# Side-chain swaps in a nanobody designed against a HicB-like antitoxin

The target was the HicB-like antitoxin of toxin-antitoxin system domain-containing protein.

Target sequence: MPVKYELIIYWSESDQAFIVEVPELPGCMADGQTYVEAVTNAEIIIREWIETAQELGRDIPTPKGRLIYA

Starting nanobody, numbered sequentially rather than by an antibody scheme: QVQLVESGGGLVQAGGSLRLSCAASGFKDGIPYRAWFRRAPGKEREFVAAILVLLGDTFYTDSVKGRFTISRDHAKNTVSLQMNSLRPEDTAVYYCAAARILFEDGDEEVYNYWGQGTRVTVSA

Predicted structure:
């Protein structure tokens, strides 16, 4: 149940919203007007991403914990 | 329920322009990917363009780059496809599609919501 992918959260001036990106899951992102709302939406979208990938037989990346930025 | 309705199709001479619109209704929140696909007579449906409506990232198939522009109108539930320099090979039924998630650009299988299509005919 709990998602374990790294989340990147930032404010987008152009969208006037907090954006949550999930770098390990391509095409998976969410938004919200607060940090809490954005993360709540992200958890829903991550679950949908995984369920859709399972239905379509697509690879699901293994969460790698803290990502390293060089 | 989610509905997508295309409009703006018609007959146009080669070199002309058309603007397609896709109105979405029944979306509660956050269906961030919109796309246009097309099906020419006797062919399979193919990807044309997509937009990530949050950040505005756009994606195009090679044959339309520089001629077609996908954009989101300020209403956020309407996506447009501006088609310039139209060619006879652009003749097709154009479909609007939407997805909550995207694995790869142009992958038809991830789009869960589809319109009924609008016909574009480009005469020589």
């Amino acid at each position: 149940m709990p998602v374990k992918y790294e989340l990147i959260i930032y404010w987008s001036e152009s969208d006037q919203a907090f954006i949550v990106e999930v770098p390990e899951l391509p095409g998976c992102m969410a938004d919200g007007q607060t940090y809490v709302e954005a993360v709540t939406n992200a958890e829903i979208i991550i679950r949908e991403w995984i369920e859709t990938a399972q239905e379509l037989g697509r690879d699901i990346p293994t969460p790698k914990g803290r990502l390293i930025y060089a | 329920q989610v509905q997508l309705v295309e409009s703006g199709g018609g007959l146009v001479q080669a070199g002309g322009s058309l603007r397609l619109s896709c109105a979405a209704s029944g979306f509660k929140d956050g269906i961030p990917y919109r796309a246009w696909f097309r099906r020419a007579p006797g062919k399979e449906r193919e990807f044309v363009a997509a937009i990530l409506v949050l950040l505005g990232d756009t994606f195009y198939t090679d044959s339309v780059k520089g001629r077609f522009t996908i954009s989101r109108d300020h209403a956020k539930n309407t996506v447009s496809l501006q088609m310039n320099s139209l060619r006879p090979e652009d003749t097709a039924v154009y479909y609007c599609a939407a997805a909550r998630i995207l694995f790869e650009d142009g992958d038809e299988e991830v789009y869960n919501y589809w319109g009924q299509g609008t016909r574009v005919t480009v005469s020589a």

All structures and binding outcomes described here were computed, and none was measured.

## Step 1: Glu109→Arg

Glu109, in the binder's CDR3 loop, was swapped for arginine. It had no assignable contacts, since the starting design could not be placed reliably on the target. The modelled interface improved greatly, and this variant became the template, the best design so far and the basis for further swaps. Arg109 rested against target Leu56 in a now defined complex. Its long side chain may have covered that helical leucine better than glutamate could.

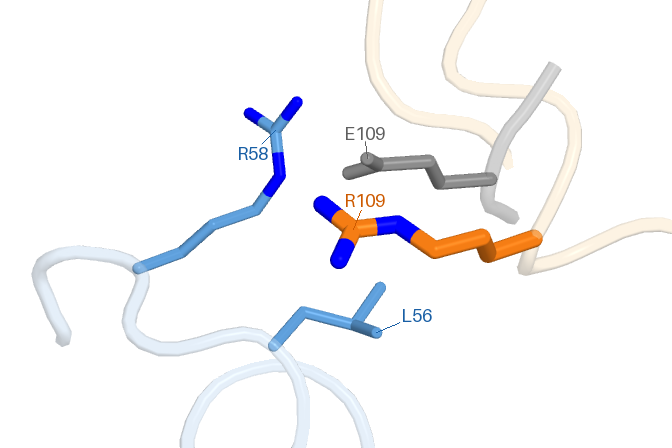
Glu109→Arg beside target Leu56 and Arg58, with the old side chain gray, the new one orange and target residues blue. These views use one predicted model apiece and draw its polar contacts as dashes; some don't hold up in repeat predictions, and the text doesn't count them.

## Step 2: Tyr33→Arg

Arginine replaced CDR1 Tyr33, which lay against target Gly27 and hydrogen-bonded to its backbone. The swap was predicted to be very harmful and was dropped. No reliable binding arrangement remained. Glycine leaves the backbone exposed, and a flat ring probably suited that surface better than a flexible, charged chain.

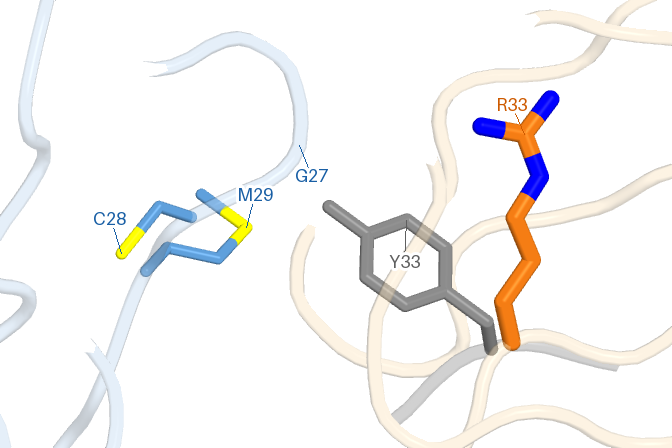
Tyr33→Arg with target Gly27, Cys28 and Met29.

## Step 3: Phe103→Tyr

CDR3 Phe103, nestled among target Trp49, Thr52, Ala53, Leu56 and Arg58, was changed to tyrosine. The variant was predicted to bind more weakly than the template. Tyr103 hydrogen-bonded to the Ala53 backbone but no longer packed against Ala53 or Leu56, suggesting that this largely nonpolar pocket accommodated a hydroxyl only at the cost of fit.

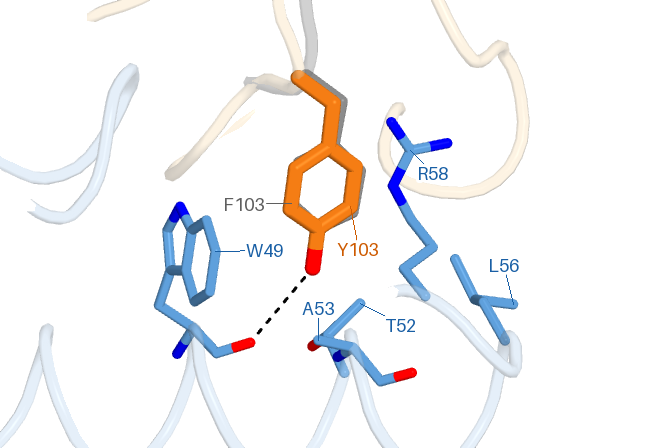
Phe103→Tyr among target Trp49, Thr52, Ala53, Leu56 and Arg58.

## Step 4: Arg100→His and Asp107→Trp

In CDR3, Arg100 became histidine and Asp107 became tryptophan. They had formed salt bridges with target Glu48 and Arg58, respectively. Together the swaps were predicted to be strongly deleterious, and neither was kept. The binder had no dependable placement, plausibly because both charge pairs were removed, although the share of each swap was unresolved.

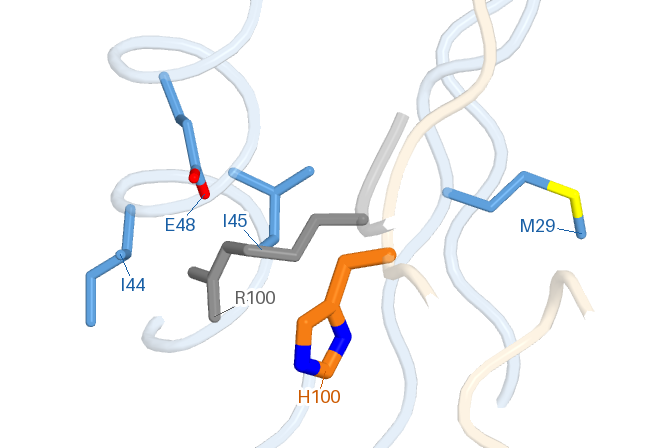
Arg100→His with target Met29, Ile44, Ile45 and Glu48.

## Step 5: Ile101→Val

CDR3 Ile101, which contacted Ile45, Trp49 and Thr52 on the target helix, was shortened to valine. The modelled interaction got weaker, so isoleucine stayed. Val101 reached only Trp49 and Thr52. Binder Leu102 lost its backbone hydrogen bond to target Gly27, and binder Leu55 replaced Pro32 and Leu54 against target Met29. The smaller side chain apparently let the binder settle differently.

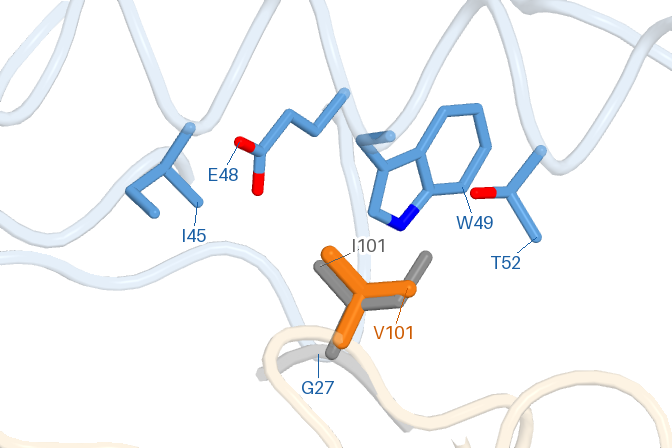
Ile101→Val with target Gly27, Ile45, Glu48, Trp49 and Thr52.

## Step 6: Leu102→Ile and Asp105→Ser

Isoleucine replaced CDR3 Leu102, whose backbone hydrogen-bonded to that of target Gly27, and serine replaced Asp105, a salt-bridge partner of target Arg58. The modelled interface deteriorated sharply, and the template stood. Ile102 only grazed target Pro26, Gly27 and Trp49, Ser105 made no lasting contact, and binder Pro32 left target Met29. Branching near the backbone, loss of the charge, or both could have been responsible.

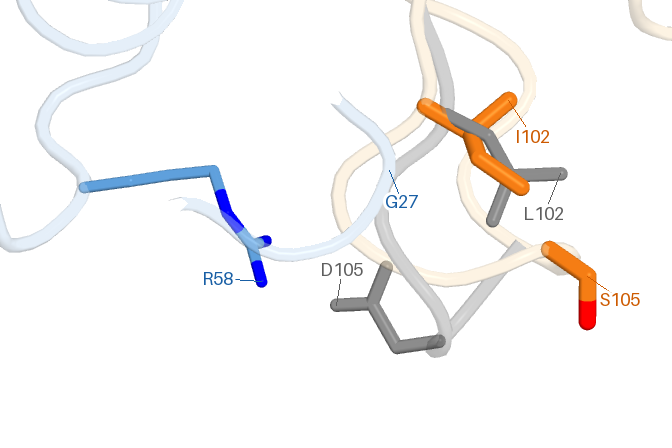
Leu102→Ile and Asp105→Ser with target Gly27 and Arg58.

## Step 7: Tyr33→Leu and Leu54→His

CDR1 Tyr33, the partner of target Gly27, became leucine, while CDR2 Leu54, which touched target Asp15, Met29 and Asp31, became histidine. This variant was predicted to bind far more weakly and was set aside. No trustworthy complex emerged. Losing the tyrosine may have sufficed, given step 2, but a contribution from His54 could not be excluded.

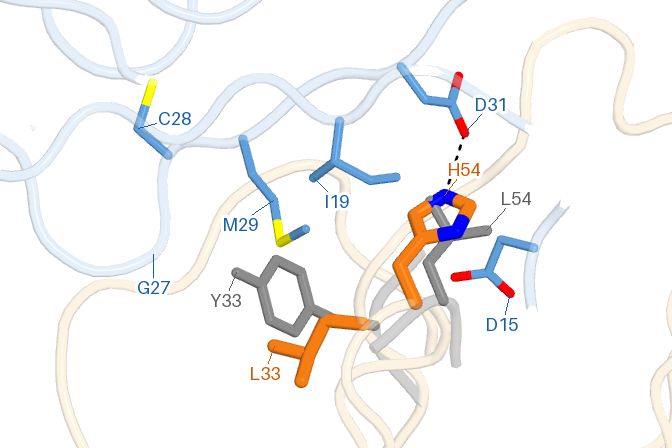
Tyr33→Leu and Leu54→His with target Asp15, Ile19, Gly27, Cys28, Met29 and Asp31.

## Step 8: Arg100→Trp

Tryptophan was placed at CDR3 position 100, where arginine had lain against target Glu48 in a salt bridge. The swap was predicted to be harmful, and arginine was retained. Trp100 merely brushed target Ile45, and binder Pro32 lost contact with target Met29. Aromatic bulk seemed a poor substitute for a positive charge here, consistent with the histidine variant.

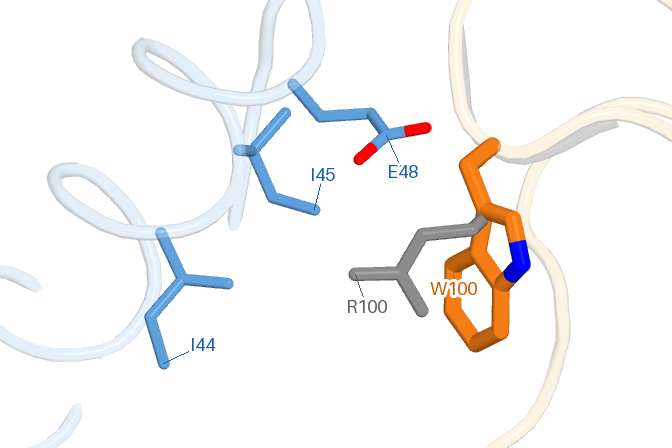
Arg100→Trp with target Ile44, Ile45 and Glu48.

## Step 9: Leu52→Phe and Arg109→Tyr

CDR2 Leu52, in contact with target Met29, was swapped for phenylalanine, and CDR3 Arg109, on target Leu56, for tyrosine. Relative to the template, the modelled interaction weakened. Both new residues kept those partners, and Tyr109 also touched target Thr52 and hydrogen-bonded to Glu55. However, binder Pro32 and Leu54 left Met29, with Leu54 meeting target Ile19. Disturbed packing around Met29 may have outweighed the gains, though neither swap was tested alone.

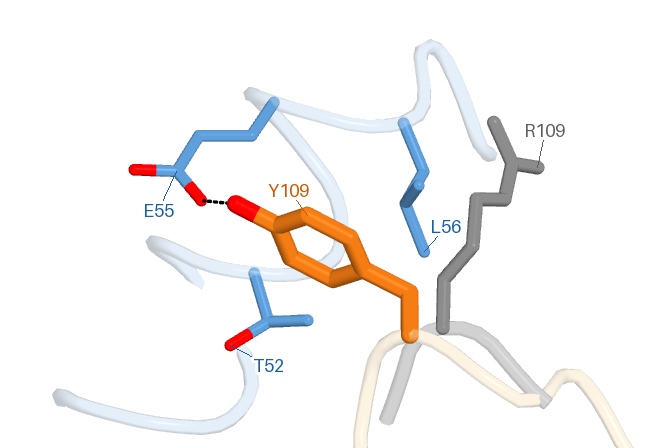
Arg109→Tyr with target Thr52, Glu55 and Leu56.

## Step 10: Glu104→Val and Val110→Thr

Within CDR3, Glu104 became valine and Val110 became threonine. The former had lightly touched target Pro26, the latter target Thr52 and Leu56. The pair was predicted to be deleterious and was discarded. Val104 found no stable partner, while Thr110 kept the same glancing contacts. The backbone hydrogen bond between binder Leu102 and target Gly27 disappeared, hinting at a change in loop shape.

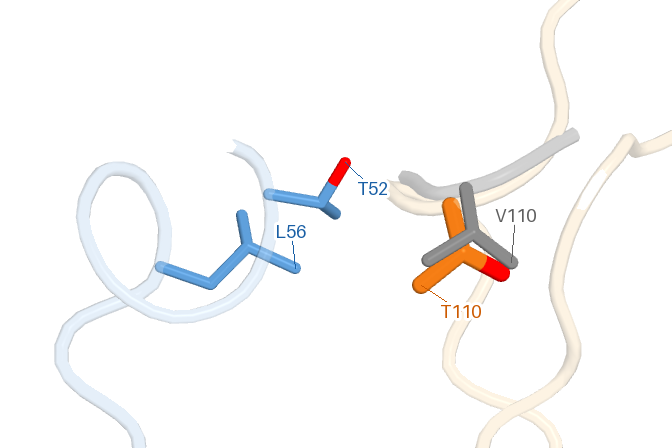
Val110→Thr with target Thr52 and Leu56.

## Step 11: Pro32→Tyr

Tyrosine replaced CDR1 Pro32, which had touched only target Met29. The variant was predicted to bind much more tightly and became the template. Tyr32 lay along target strand residues Met29, Ala30 and Asp31, reached Ile45 on the helix, and hydrogen-bonded to both the backbone and side chain of Asp31. It probably filled space that proline had left open while satisfying polar groups at the edge.

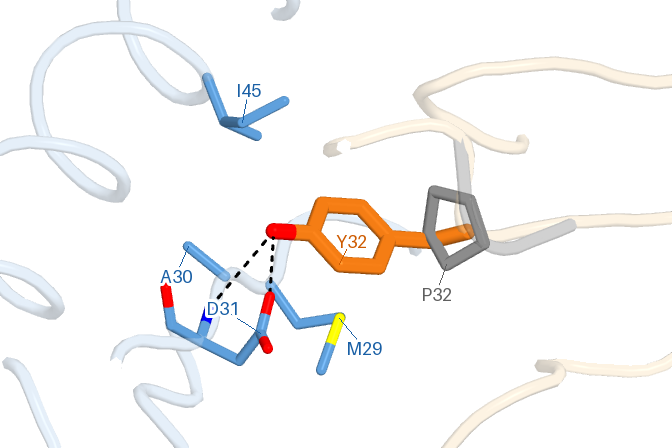
Pro32→Tyr with target Met29, Ala30, Asp31 and Ile45.

## Step 12: Asp107→Phe

CDR3 Asp107, salt-bridged to target Arg58, was changed to phenylalanine. The modelled interface deteriorated relative to the new template. Phe107 leaned on target Leu56. Binder Asp105 also lost its bridge to Arg58, while Glu104 gained one and Arg109 no longer sat near that like charge. These compensations apparently fell short of the original arrangement of aspartates.

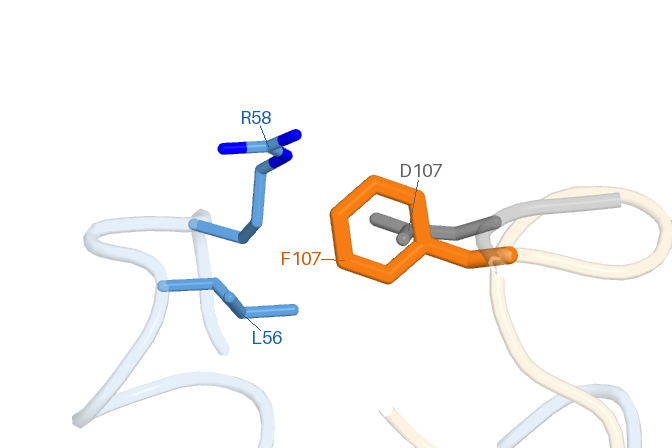
Asp107→Phe with target Leu56 and Arg58.

## Step 13: Leu54→Trp

CDR2 Leu54, seated against target Asp15, Met29 and Asp31, was enlarged to tryptophan. The modelled interaction became much weaker, and leucine was kept. Trp54 touched the same residues, so the contacts did not explain the result. A large ring may fit poorly here, which would also be compatible with step 7.

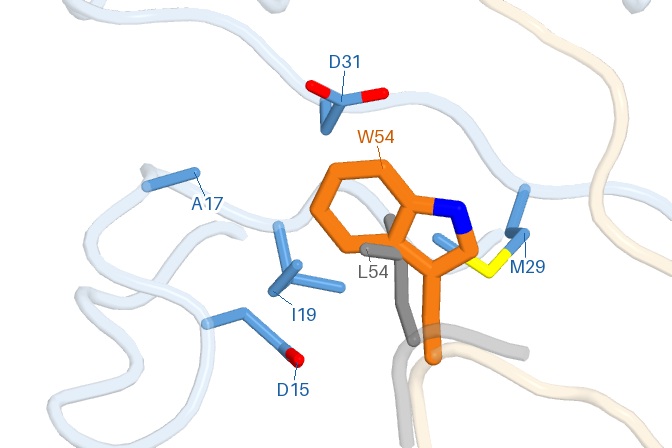
Leu54→Trp with target Asp15, Ala17, Ile19, Met29 and Asp31.

## Step 14: Lys28→Thr and Tyr111→Phe

Threonine replaced CDR1 Lys28, and phenylalanine replaced CDR3 Tyr111. Neither original residue had persistent contact with the target. The combination was predicted to be beneficial, and both swaps entered the template. The new residues made no steady contact either, leaving the gain unexplained and attributable only to the pair.

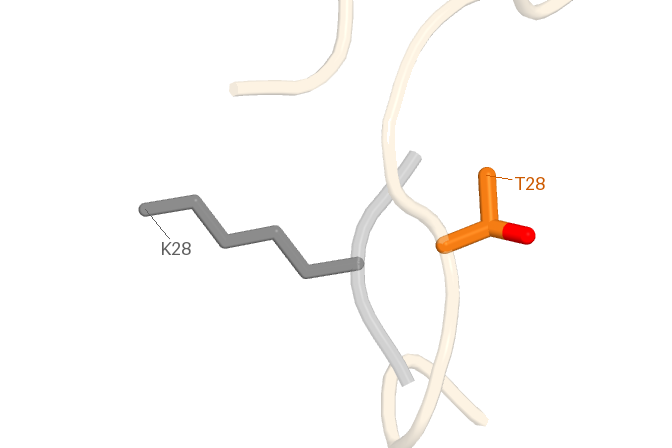
Lys28→Thr, with no target residue near enough to be drawn.

## Step 15: Asp105→Pro

Proline was introduced in place of CDR3 Asp105, which had paired with target Arg58. Weaker binding was predicted, and the template was unchanged. Pro105 had no stable partner, binder Glu104 took over from Asp107 in bridging to Arg58, and binder Arg100 and Ile101 both left target Ile45. Besides removing a charge, proline probably reshaped the loop by restricting its backbone.

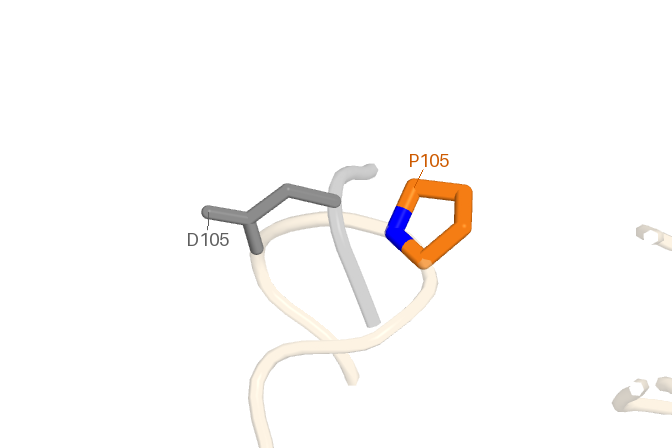
Asp105→Pro, with the old binder overlaid on the new pose and no target residue close enough to be drawn.

## Step 16: Leu55→Tyr and Ile101→Met

CDR2 Leu55, against target Ile19, became tyrosine, and CDR3 Ile101, against target Ile45, Trp49 and Thr52, became methionine. The swaps were predicted to be harmful together and were not adopted. Tyr55 kept Ile19 and added a hydrogen bond to target Glu21, and binder Asp107 gained packing against target Arg58. Met101 exchanged Ile45 for target Glu48, against which binder Arg100 no longer packed. As with valine, losing Ile45 may have mattered, but the effect of Tyr55 was not separated.

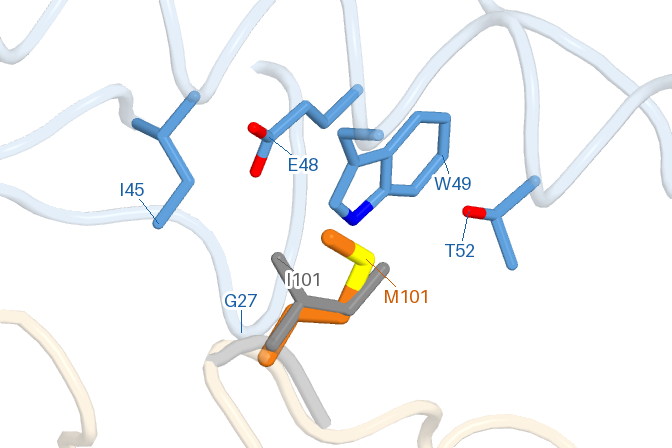
Ile101→Met with target Gly27, Ile45, Glu48, Trp49 and Thr52.

## Step 17: Leu52→Asn

CDR2 Leu52, which rested on target Met29, was swapped for asparagine. The change was predicted to be roughly neutral, and the template kept leucine. Asn52 scarcely reached Met29, but binder Leu55 now packed there, possibly making up the difference.

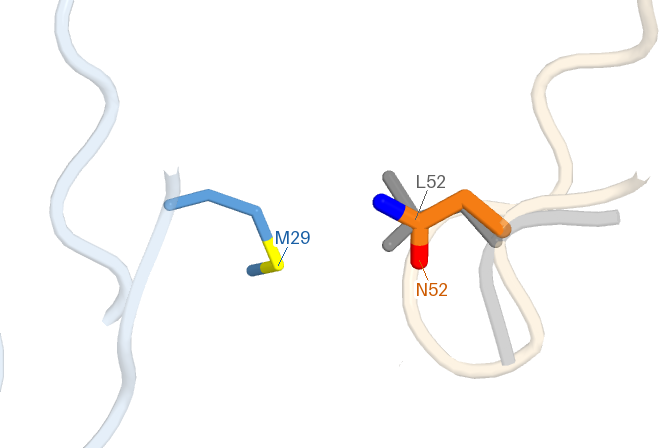
Leu52→Asn with target Met29.

## The final design

The best design was the template from step 14, carrying Lys28→Thr, Pro32→Tyr, Glu109→Arg and Tyr111→Phe. It had a confidently modelled interface and was predicted to bind far more tightly than the starting nanobody.

Final sequence: QVQLVESGGGLVQAGGSLRLSCAASGFTDGIYYRAWFRRAPGKEREFVAAILVLLGDTFYTDSVKGRFTISRDHAKNTVSLQMNSLRPEDTAVYYCAAARILFEDGDERVFNYWGQGTRVTVSA

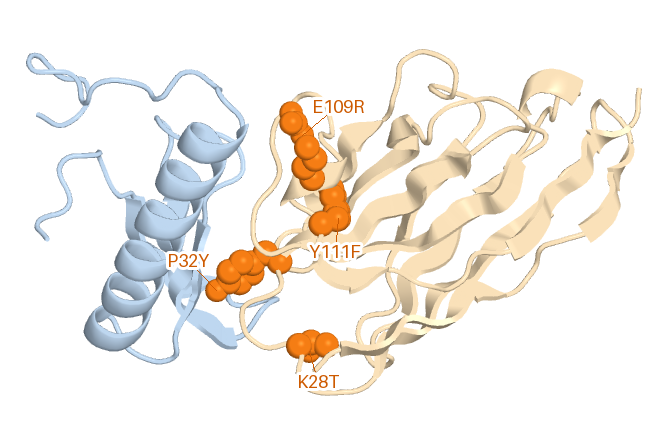
The whole final complex, with the target pale blue, the binder pale orange and side chains that differ from the start as orange spheres.

## What the predictions favored

Along target residues Gly27 to Asp31, the predictions favored tyrosines at binder positions 32 and 33, each combining packing with hydrogen bonding. On the target helix, they favored closely fitted nonpolar side chains: Ile101 against Ile45, Trp49 and Thr52, and Phe103 between Trp49 and Leu56. Binder Arg109, also on Leu56, was strongly preferred to glutamate.

Around this core, the preferred designs matched charges, with binder Arg100 facing target Glu48 and binder Asp105 and Asp107 facing target Arg58. They also preserved the backbone hydrogen bond from binder Leu102 to target Gly27. In CDR2, leucine was favored at position 54, whereas position 52 tolerated asparagine.

The predictions argued against a bulky ring at binder position 54, a hydroxyl on Phe103, a shorter side chain at 101, proline at 105, and aromatic replacements for the salt-bridging residues. Added hydrogen bonds were not enough in variants that gave up existing packing.